Target, the ribonuclease VapC from Planctomycetota: MIVVDASVAAKWLLPEAGEQEAQALLDSEERLAAPESIRIEVAGAVIKRYRSGKLEETDARSRCAFWQSLIDSRLQLFPVEALFDRAMALAFQLKHGLPDCLYLAAAGDIGAGLITADRTLFERGKAVHERITLLAGVDPH

Starting nanobody, numbered sequentially along its chain: QVQLVESGGGLVQPGRSLRLSCAASGYTSSYIVMAWYRQAPGKQRELVASILVSGSRNYADSVKGRFTISRDNGKNTVYLQMNSLKPEDTAVYYCNVNFGDYWGQGTQVTVSS

Modelled complex:
Amino acid sequence: MIVVDASVAAKWLLPEAGEQEAQALLDSEERLAAPESIRIEVAGAVIKRYRSGKLEETDARSRCAFWQSLIDSRLQLFPVEALFDRAMALAFQLKHGLPDCLYLAAAGDIGAGLITADRTLFERGKAVHERITLLAGVDPH
Amino acid sequence: QVQLVESGGGLVQPGRSLRLSCAASGYTSSYIVMAWYRQAPGKQRELVASILVSGSRNYADSVKGRFTISRDNGKNTVYLQMNSLKPEDTAVYYCNVNFGDYWGQGTQVTVSS
């Protein structure tokens, strides 16, 4: 089982650098996991594209429906309430944003690896989680 | 690697019908979503219709009631039945799977007198 964050999952809905590597995770037999907050975070990225005029409404609605089906078929979600105290402690320890610390807390709790496309989370998360990986193909050099 | 082959386009008079098909290969599982986009000259590619593996469908307002999307999950094939065609439907039509950045050559649909 591998924890993925919103930076990875957004690439399934909004293709960009690292799309192929993110798709490989989705195509694998590996069970994927995340805090339930990922539901809102990724859908919010689609809505932001719609609000800025970069996606038409029908397209944005279709991508959100796809996201819901992906969650239901491929992701095991963990309640934010169950992660909150550890995520708060990590946020103070690392001086890092609380939403990102939910992913570290989840990975620590289930003894799983964490894959992120966020370089800041990768660099700071190493201090508390050995099995953190930066998604390949997201760094243009 | 995903390969997408669109077919069924052509030149038709307004009010006539066409049926497009697209075969997706290079992957053995059913795609969660299959979709049709279209692009007219000088315009951005736009979503026409999408269908989830569950059968749930979504349509652009400009084609509702005239176009029907369907799929054959066993063949990874998506169809677009286009009825009551208008000159405004003139475009290259592309299929897409899972909203990926993989595109075939498309199939030209031209609606004119």

All structures and outcomes described here come from computation, and none has been measured in an experiment.

What happens when the starting nanobody takes S50→R and L52→V in CDR2, along with F99→Y in CDR3?

Prediction: This mutant comes out far behind, and the starting design remains the parent sequence. In the parent, binder S50 hydrogen-bonds to target S62, binder L52 rests against target A65, and binder F99 lies against target S62, R63 and F66. The mutant cannot be placed reliably on the target, so its contacts are unknown and no single substitution can be blamed.

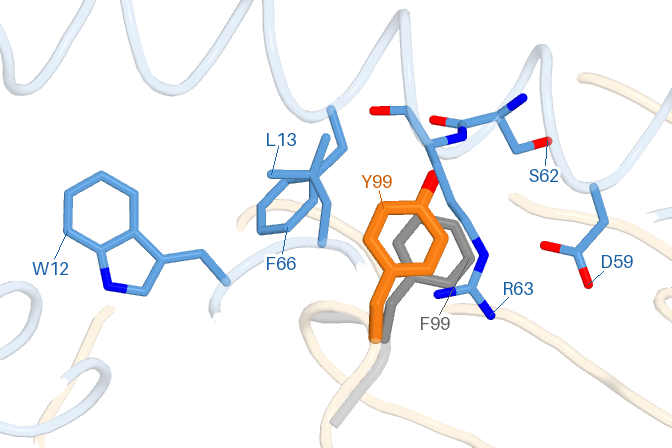
F99→Y overlaid on the parent's pose, with the old side chain gray, the new one orange, and target W12, L13, D59, S62, R63 and F66 blue. Here and below, any dashes link polar atoms that lie close in one sampled model; the text goes by what most predictions agree on, which may be fewer bonds.

How does L52→Y in CDR2 fare together with N98→S and G100→I in CDR3?

Prediction: The three are predicted to destabilize the complex greatly and are dropped. Binder L52 and N98 originally meet target A65 and F66, respectively, while binder G100 only grazes target P15 and E19. No dependable binding arrangement emerges for the mutant, so contacts cannot show which change matters.

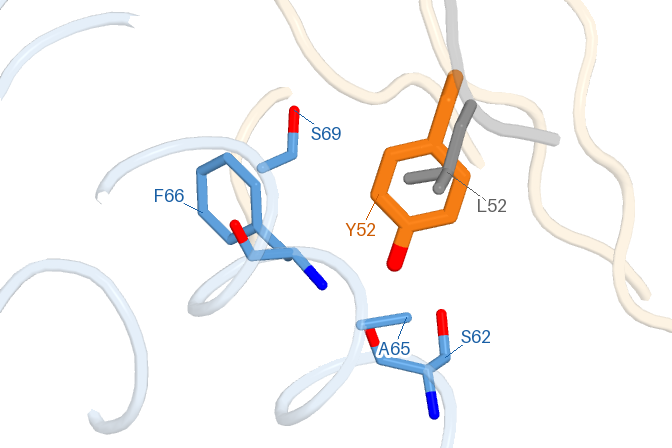
L52→Y with target S62, A65, F66 and S69.

What about Y27→L and I32→T in CDR1, combined with S50→E?

Prediction: The mutant falls far behind the parent sequence, which stays. Before the change, binder Y27 and S50 hydrogen-bond to target D27 and S62, and binder I32 sits against target F66 and L70. A small, polar threonine may suit that hydrophobic patch poorly, but the mutant's placement is uncertain and the three effects cannot be separated.

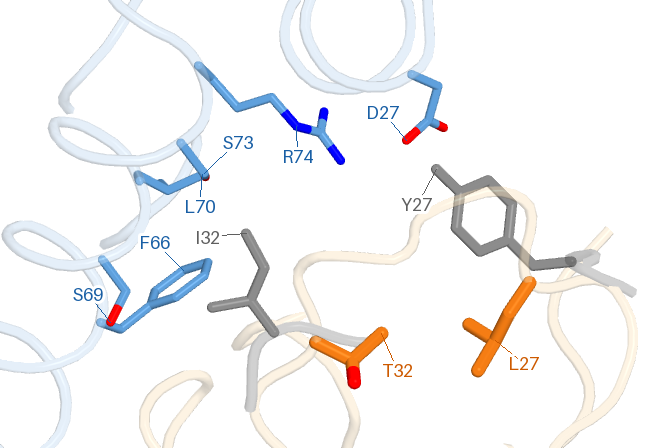
I32→T and Y27→L overlaid on the parent's pose, with target residues including D27, F66 and L70.

What does D101→N in CDR3 do on its own?

Prediction: It is predicted to stabilize the complex and joins the parent sequence. Binder D101 makes a backbone hydrogen bond with target E19, but also brings two negative charges close together. The neutral N101 touches target P15 and E19 only lightly. Relief of the repulsion plausibly outweighs the lost bond.

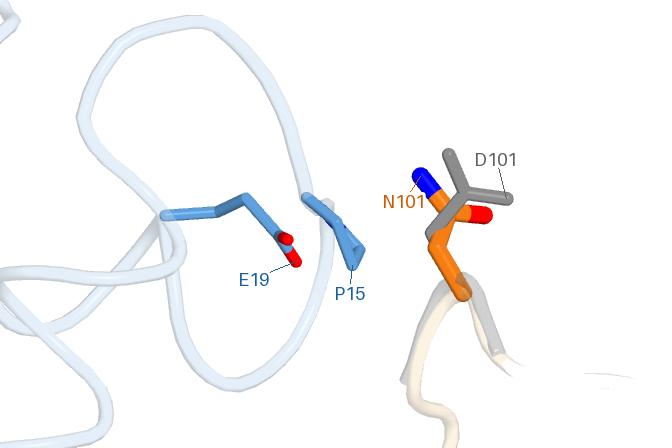
D101→N beside target P15 and E19.

How does the design respond to R57→T in CDR2?

Prediction: This mutant comes out ahead, and T57 is carried forward. Neither the long, positive arginine nor the short, neutral threonine keeps a steady contact with the target, so the contacts do not explain the gain.

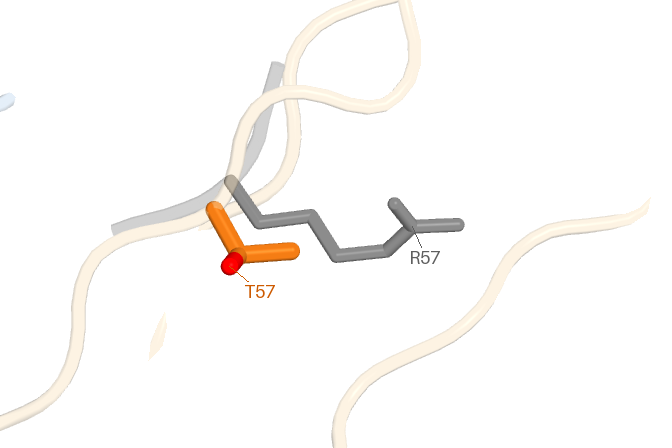
R57→T, with no target residue close enough to be drawn.

What follows from F99→V in CDR3?

Prediction: Strong destabilization is expected, so F99 stays. Its ring spans target S62, R63 and F66, whereas the valine mutant has no trustworthy position on the target. A short, branched side chain probably cannot cover the helical surface that the ring occupies.

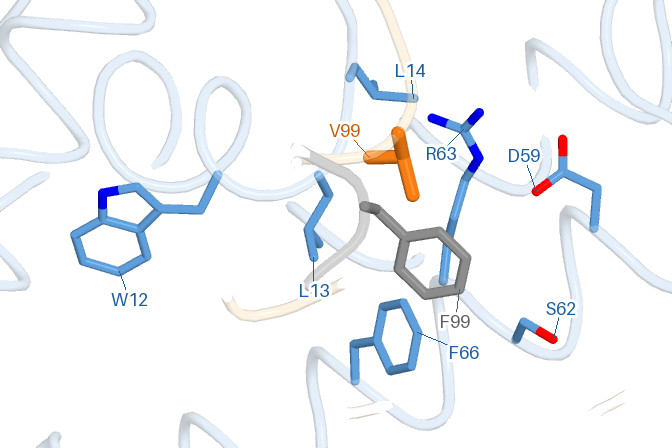
F99→V with target residues including W12, S62, R63 and F66.

And what if the same position takes F99→Y alone?

Prediction: The mutant lands far behind and is set aside. Binder Y99 keeps the contacts with target S62, R63 and F66 and adds a hydrogen bond to S62, but binder L52 loses its contact with target A65. The hydroxyl may be costly to bury, or may nudge the binder out of register. Together with the valine result, this suggests that the site needs both the size and the nonpolar character of phenylalanine.

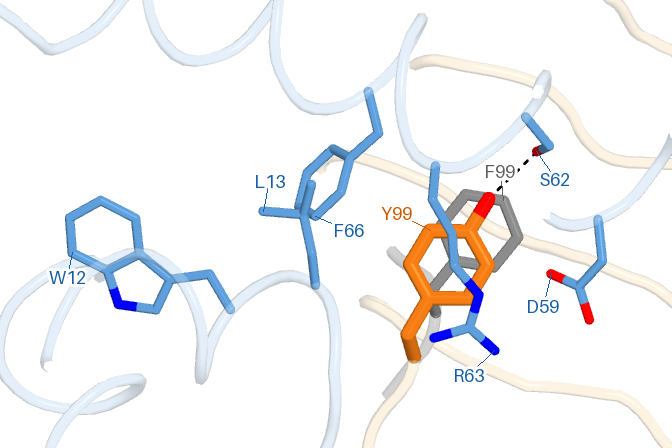
F99→Y among target W12, L13, D59, S62, R63 and F66.

What comes of one substitution in each CDR: V33→I, L52→F and N98→D?

Prediction: The set is predicted to destabilize the complex severely and is not kept. In the parent sequence, binder V33 and N98 both meet target F66, and binder L52 meets target A65. The mutant shifts to another surface, where its F52 lies against target L25 and S28 and its I33 and D98 make only glancing contacts. Contacts with target L70, T58 and E19 are lost too. Any of the substitutions could contribute to the move.

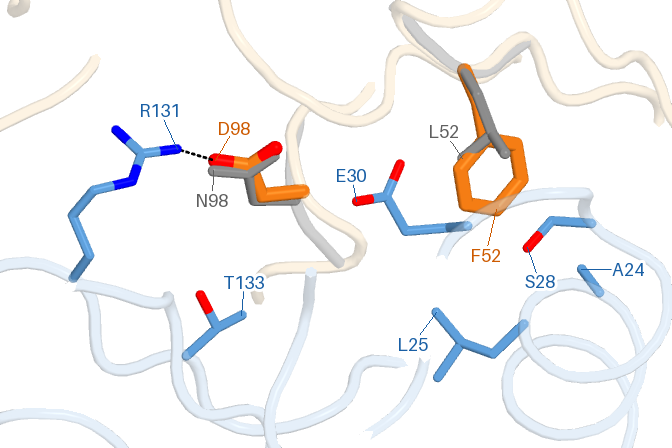
L52→F and N98→D, with the parent overlaid on the new pose near target residues including L25, S28 and T133.

How do I32→V and V33→I in CDR1 perform alongside S50→Q?

Prediction: They come out far behind, leaving the parent sequence unchanged. Binder I32 and V33 normally share target F66, and binder S50 hydrogen-bonds to target S62. Each CDR1 substitution changes just one carbon, while glutamine is much longer than serine, but without a reliable model of the mutant complex the cause stays open.

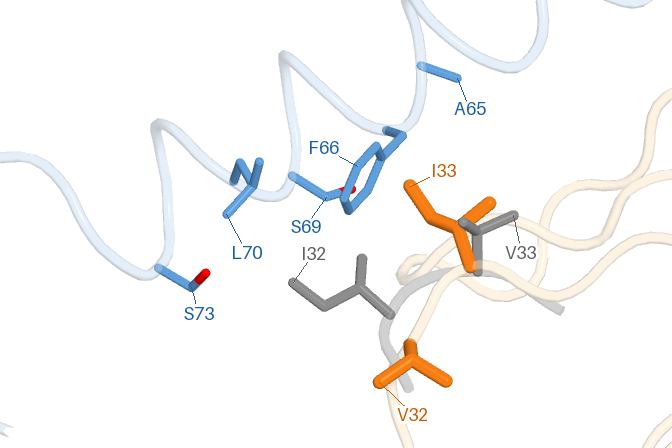
I32→V and V33→I overlaid on the parent's pose, with target A65, F66, S69, L70 and S73.

What is the effect of S50→L by itself?

Prediction: Leucine is predicted to destabilize the complex sharply, so S50 is retained. The hydrogen bond to target S62 gives way to a faint touch. The binder gains contacts with target L26, F66 and P15, but loses those with target L70 and A65 and a hydrogen bond to the backbone of target T58. Position 50 seems to need a small polar side chain. That fits the mutants carrying arginine, glutamate or glutamine here, although each has other changes too.

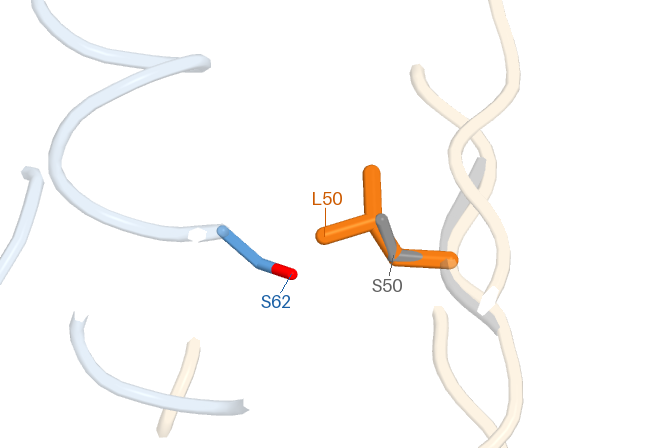
S50→L near target S62, with the parent overlaid on the new pose.

Where does G100→I in CDR3 leave the design when made alone?

Prediction: The mutant comes out ahead and becomes the parent sequence. Binder G100 has no lasting target contact, while I100 just reaches target Q23. So light a touch is an incomplete explanation, and replacing a flexible glycine may also steady the loop. The earlier mutant that combines it with L52→Y and N98→S shows how a group's result can conceal a useful substitution.

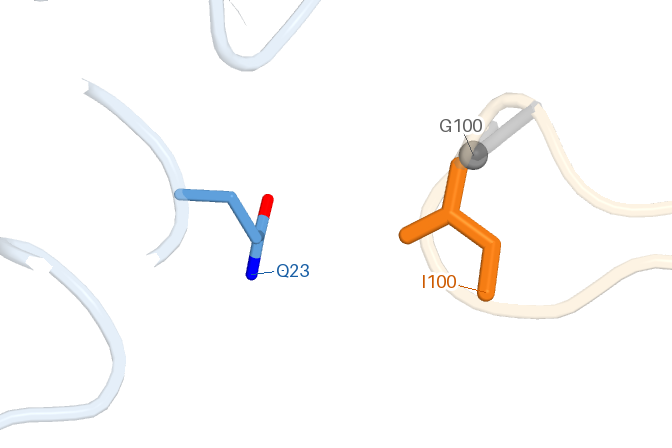
G100→I beside target Q23.

What results from Y27→L and V33→L in CDR1, plus N58→D in CDR2?

Prediction: Together they are predicted to stabilize the complex, and all three are carried forward. Binder Y27, which in the current parent hydrogen-bonds to target Q23, becomes a leucine that only brushes target Q23 and D27. Binder L33 keeps valine's contact with target F66 and extends to target S62. Binder position 58 trades hydrogen bonds to target S62 and the T58 backbone for packing against T58 and a salt bridge with target R61.

Elsewhere, binder S29 and I100 settle against target D27 and Q23, while binder K64 comes near the similarly charged target R61. Fuller packing and the new charge pair may account for the gain, but no substitution can be credited individually.

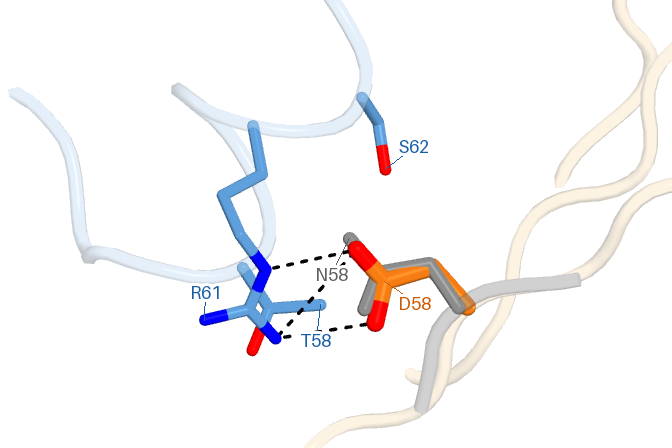
N58→D with target T58, R61 and S62.

How does L52→I in CDR2 compare with the parent sequence?

Prediction: The two come out about level, and L52 stays. Both isomers rest against target A65, suggesting that either branching pattern serves this contact. Binder S29 loses its contact with target D27 at no evident cost.

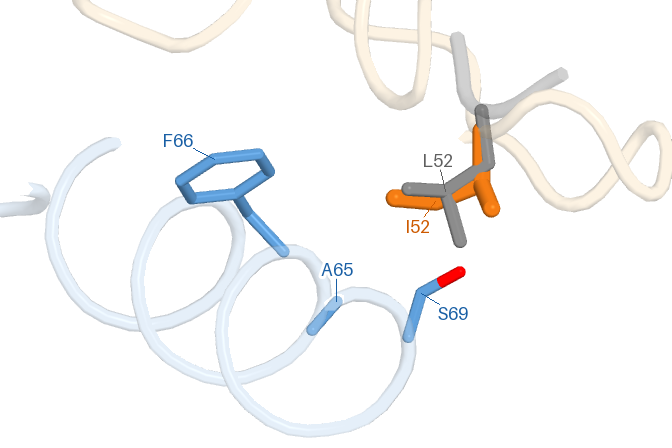
L52→I with target A65, F66 and S69.

What happens with N98→I in CDR3?

Prediction: This substitution puts the design far behind and is discarded. Binder N98 lies against target F66, whereas I98 merely skims target W12, and binder framework residue Y37 loses its hydrogen bond to target R63. Asparagine may help shape this part of the interface in a way that a branched hydrophobic residue cannot. Serine and aspartate here also appear in mutants that fall far behind, though with other substitutions.

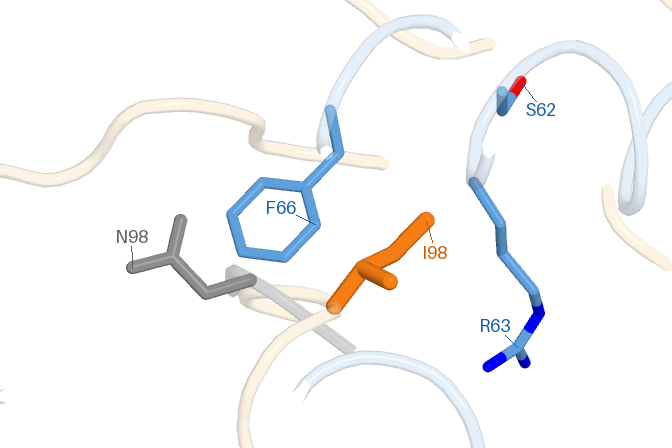
N98→I with target S62, R63 and F66.

What does Y59→V in CDR2 change?

Prediction: Modelled stability is essentially unchanged, and the parent sequence stands. Binder Y59 has only marginal contact with target T58 and R61, and V59 grazes T58 alone. The aromatic ring appears to contribute little to the interface.

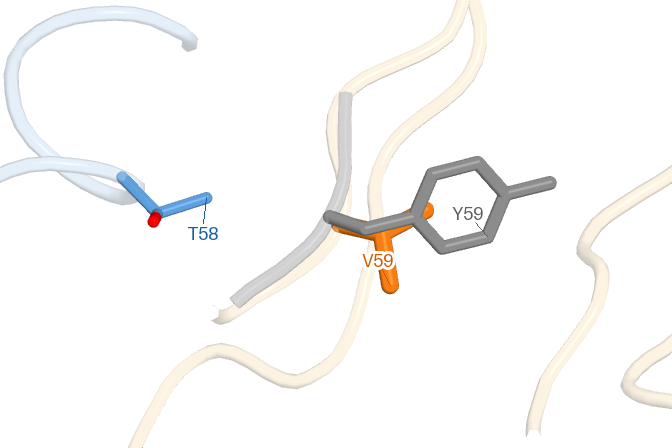
Y59→V near target T58.

How does Y59→I fare at that position?

Prediction: It comes out neither clearly ahead nor behind and is not adopted. Binder I59 keeps tyrosine's light touch on target T58 but not on R61. Binder D58 loses its packing with target T58 and its salt bridge with target R61, while binder K64 is no longer close to R61. The lost attraction and lost repulsion may offset each other, or the salt bridge may be worth little.

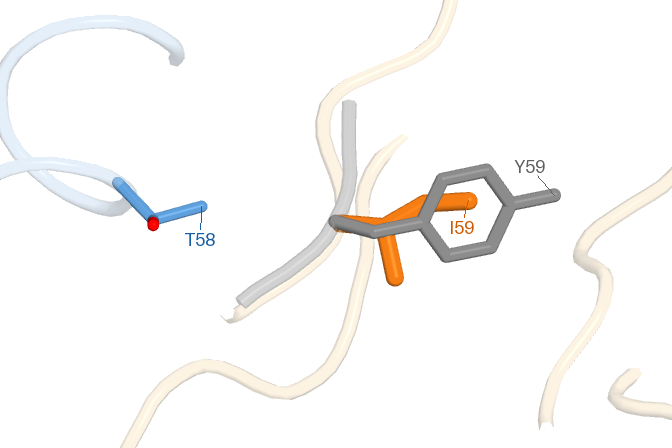
Y59→I beside target T58.

And what of Y59→M?

Prediction: The mutant roughly ties with the parent sequence, so Y59 remains. The flexible methionine just reaches target T58 and gives up the faint contact with target R61. Similar results for such different shapes suggest that binder position 59 is peripheral.

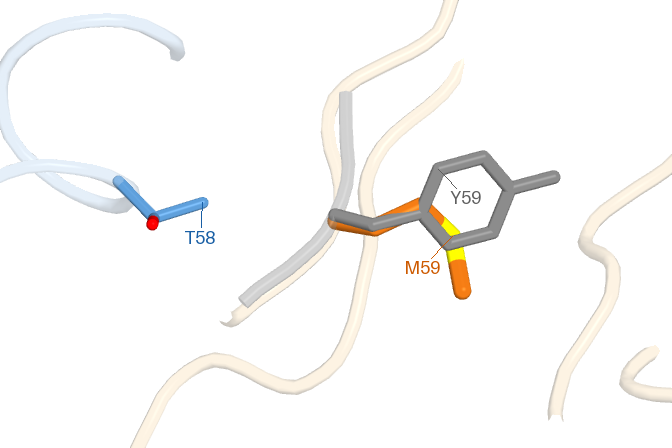
Y59→M with target T58.

The best design overall carries Y27→L, V33→L, R57→T, N58→D, G100→I and D101→N. It comes out far ahead of the starting nanobody in the prediction, and its interface is modelled with confidence.

Final sequence: QVQLVESGGGLVQPGRSLRLSCAASGLTSSYILMAWYRQAPGKQRELVASILVSGSTDYADSVKGRFTISRDNGKNTVYLQMNSLKPEDTAVYYCNVNFINYWGQGTQVTVSS

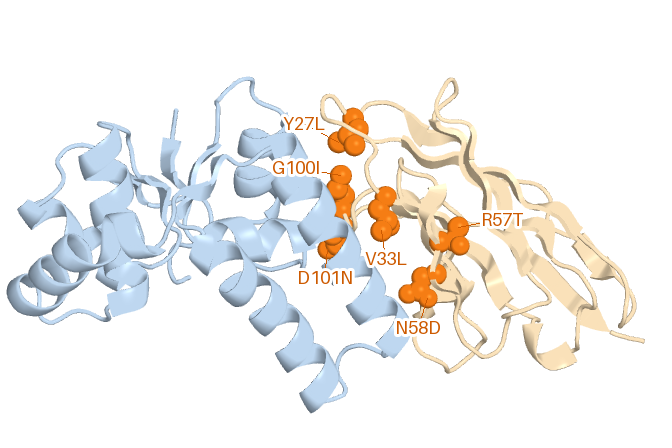
The whole final complex, with the target pale blue, the binder pale orange and the side chains that differ from the start as orange spheres.

Against this target, the predictions favor a binder that surrounds target F66 with aliphatic side chains at positions 32 and 33, asparagine at 98 and phenylalanine at 99. Leucine or isoleucine at binder position 52 covers the neighboring target A65. Around this core, the small binder S50 hydrogen-bonds to target S62, binder Y37 bonds to target D59 and R63, and binder L47 lies against target T58 and D59, although these two framework residues are never varied.

Toward the edges, the predictions favor isoleucine at binder position 100, against target Q23, and neutral asparagine at 101, which in the final design meets target P15 and hydrogen-bonds to target E19. Binder S29 bonds to target D27 and binder D58 pairs with target R61, though their individual worth is uncertain. Threonine is preferred to arginine at binder position 57 without any steady contact, and position 59 tolerates several hydrophobic residues. In the binder, the predictions argue against a negative charge at 101, a bulky residue at 50, isoleucine at 98, and either shrinking F99 or adding a hydroxyl to it.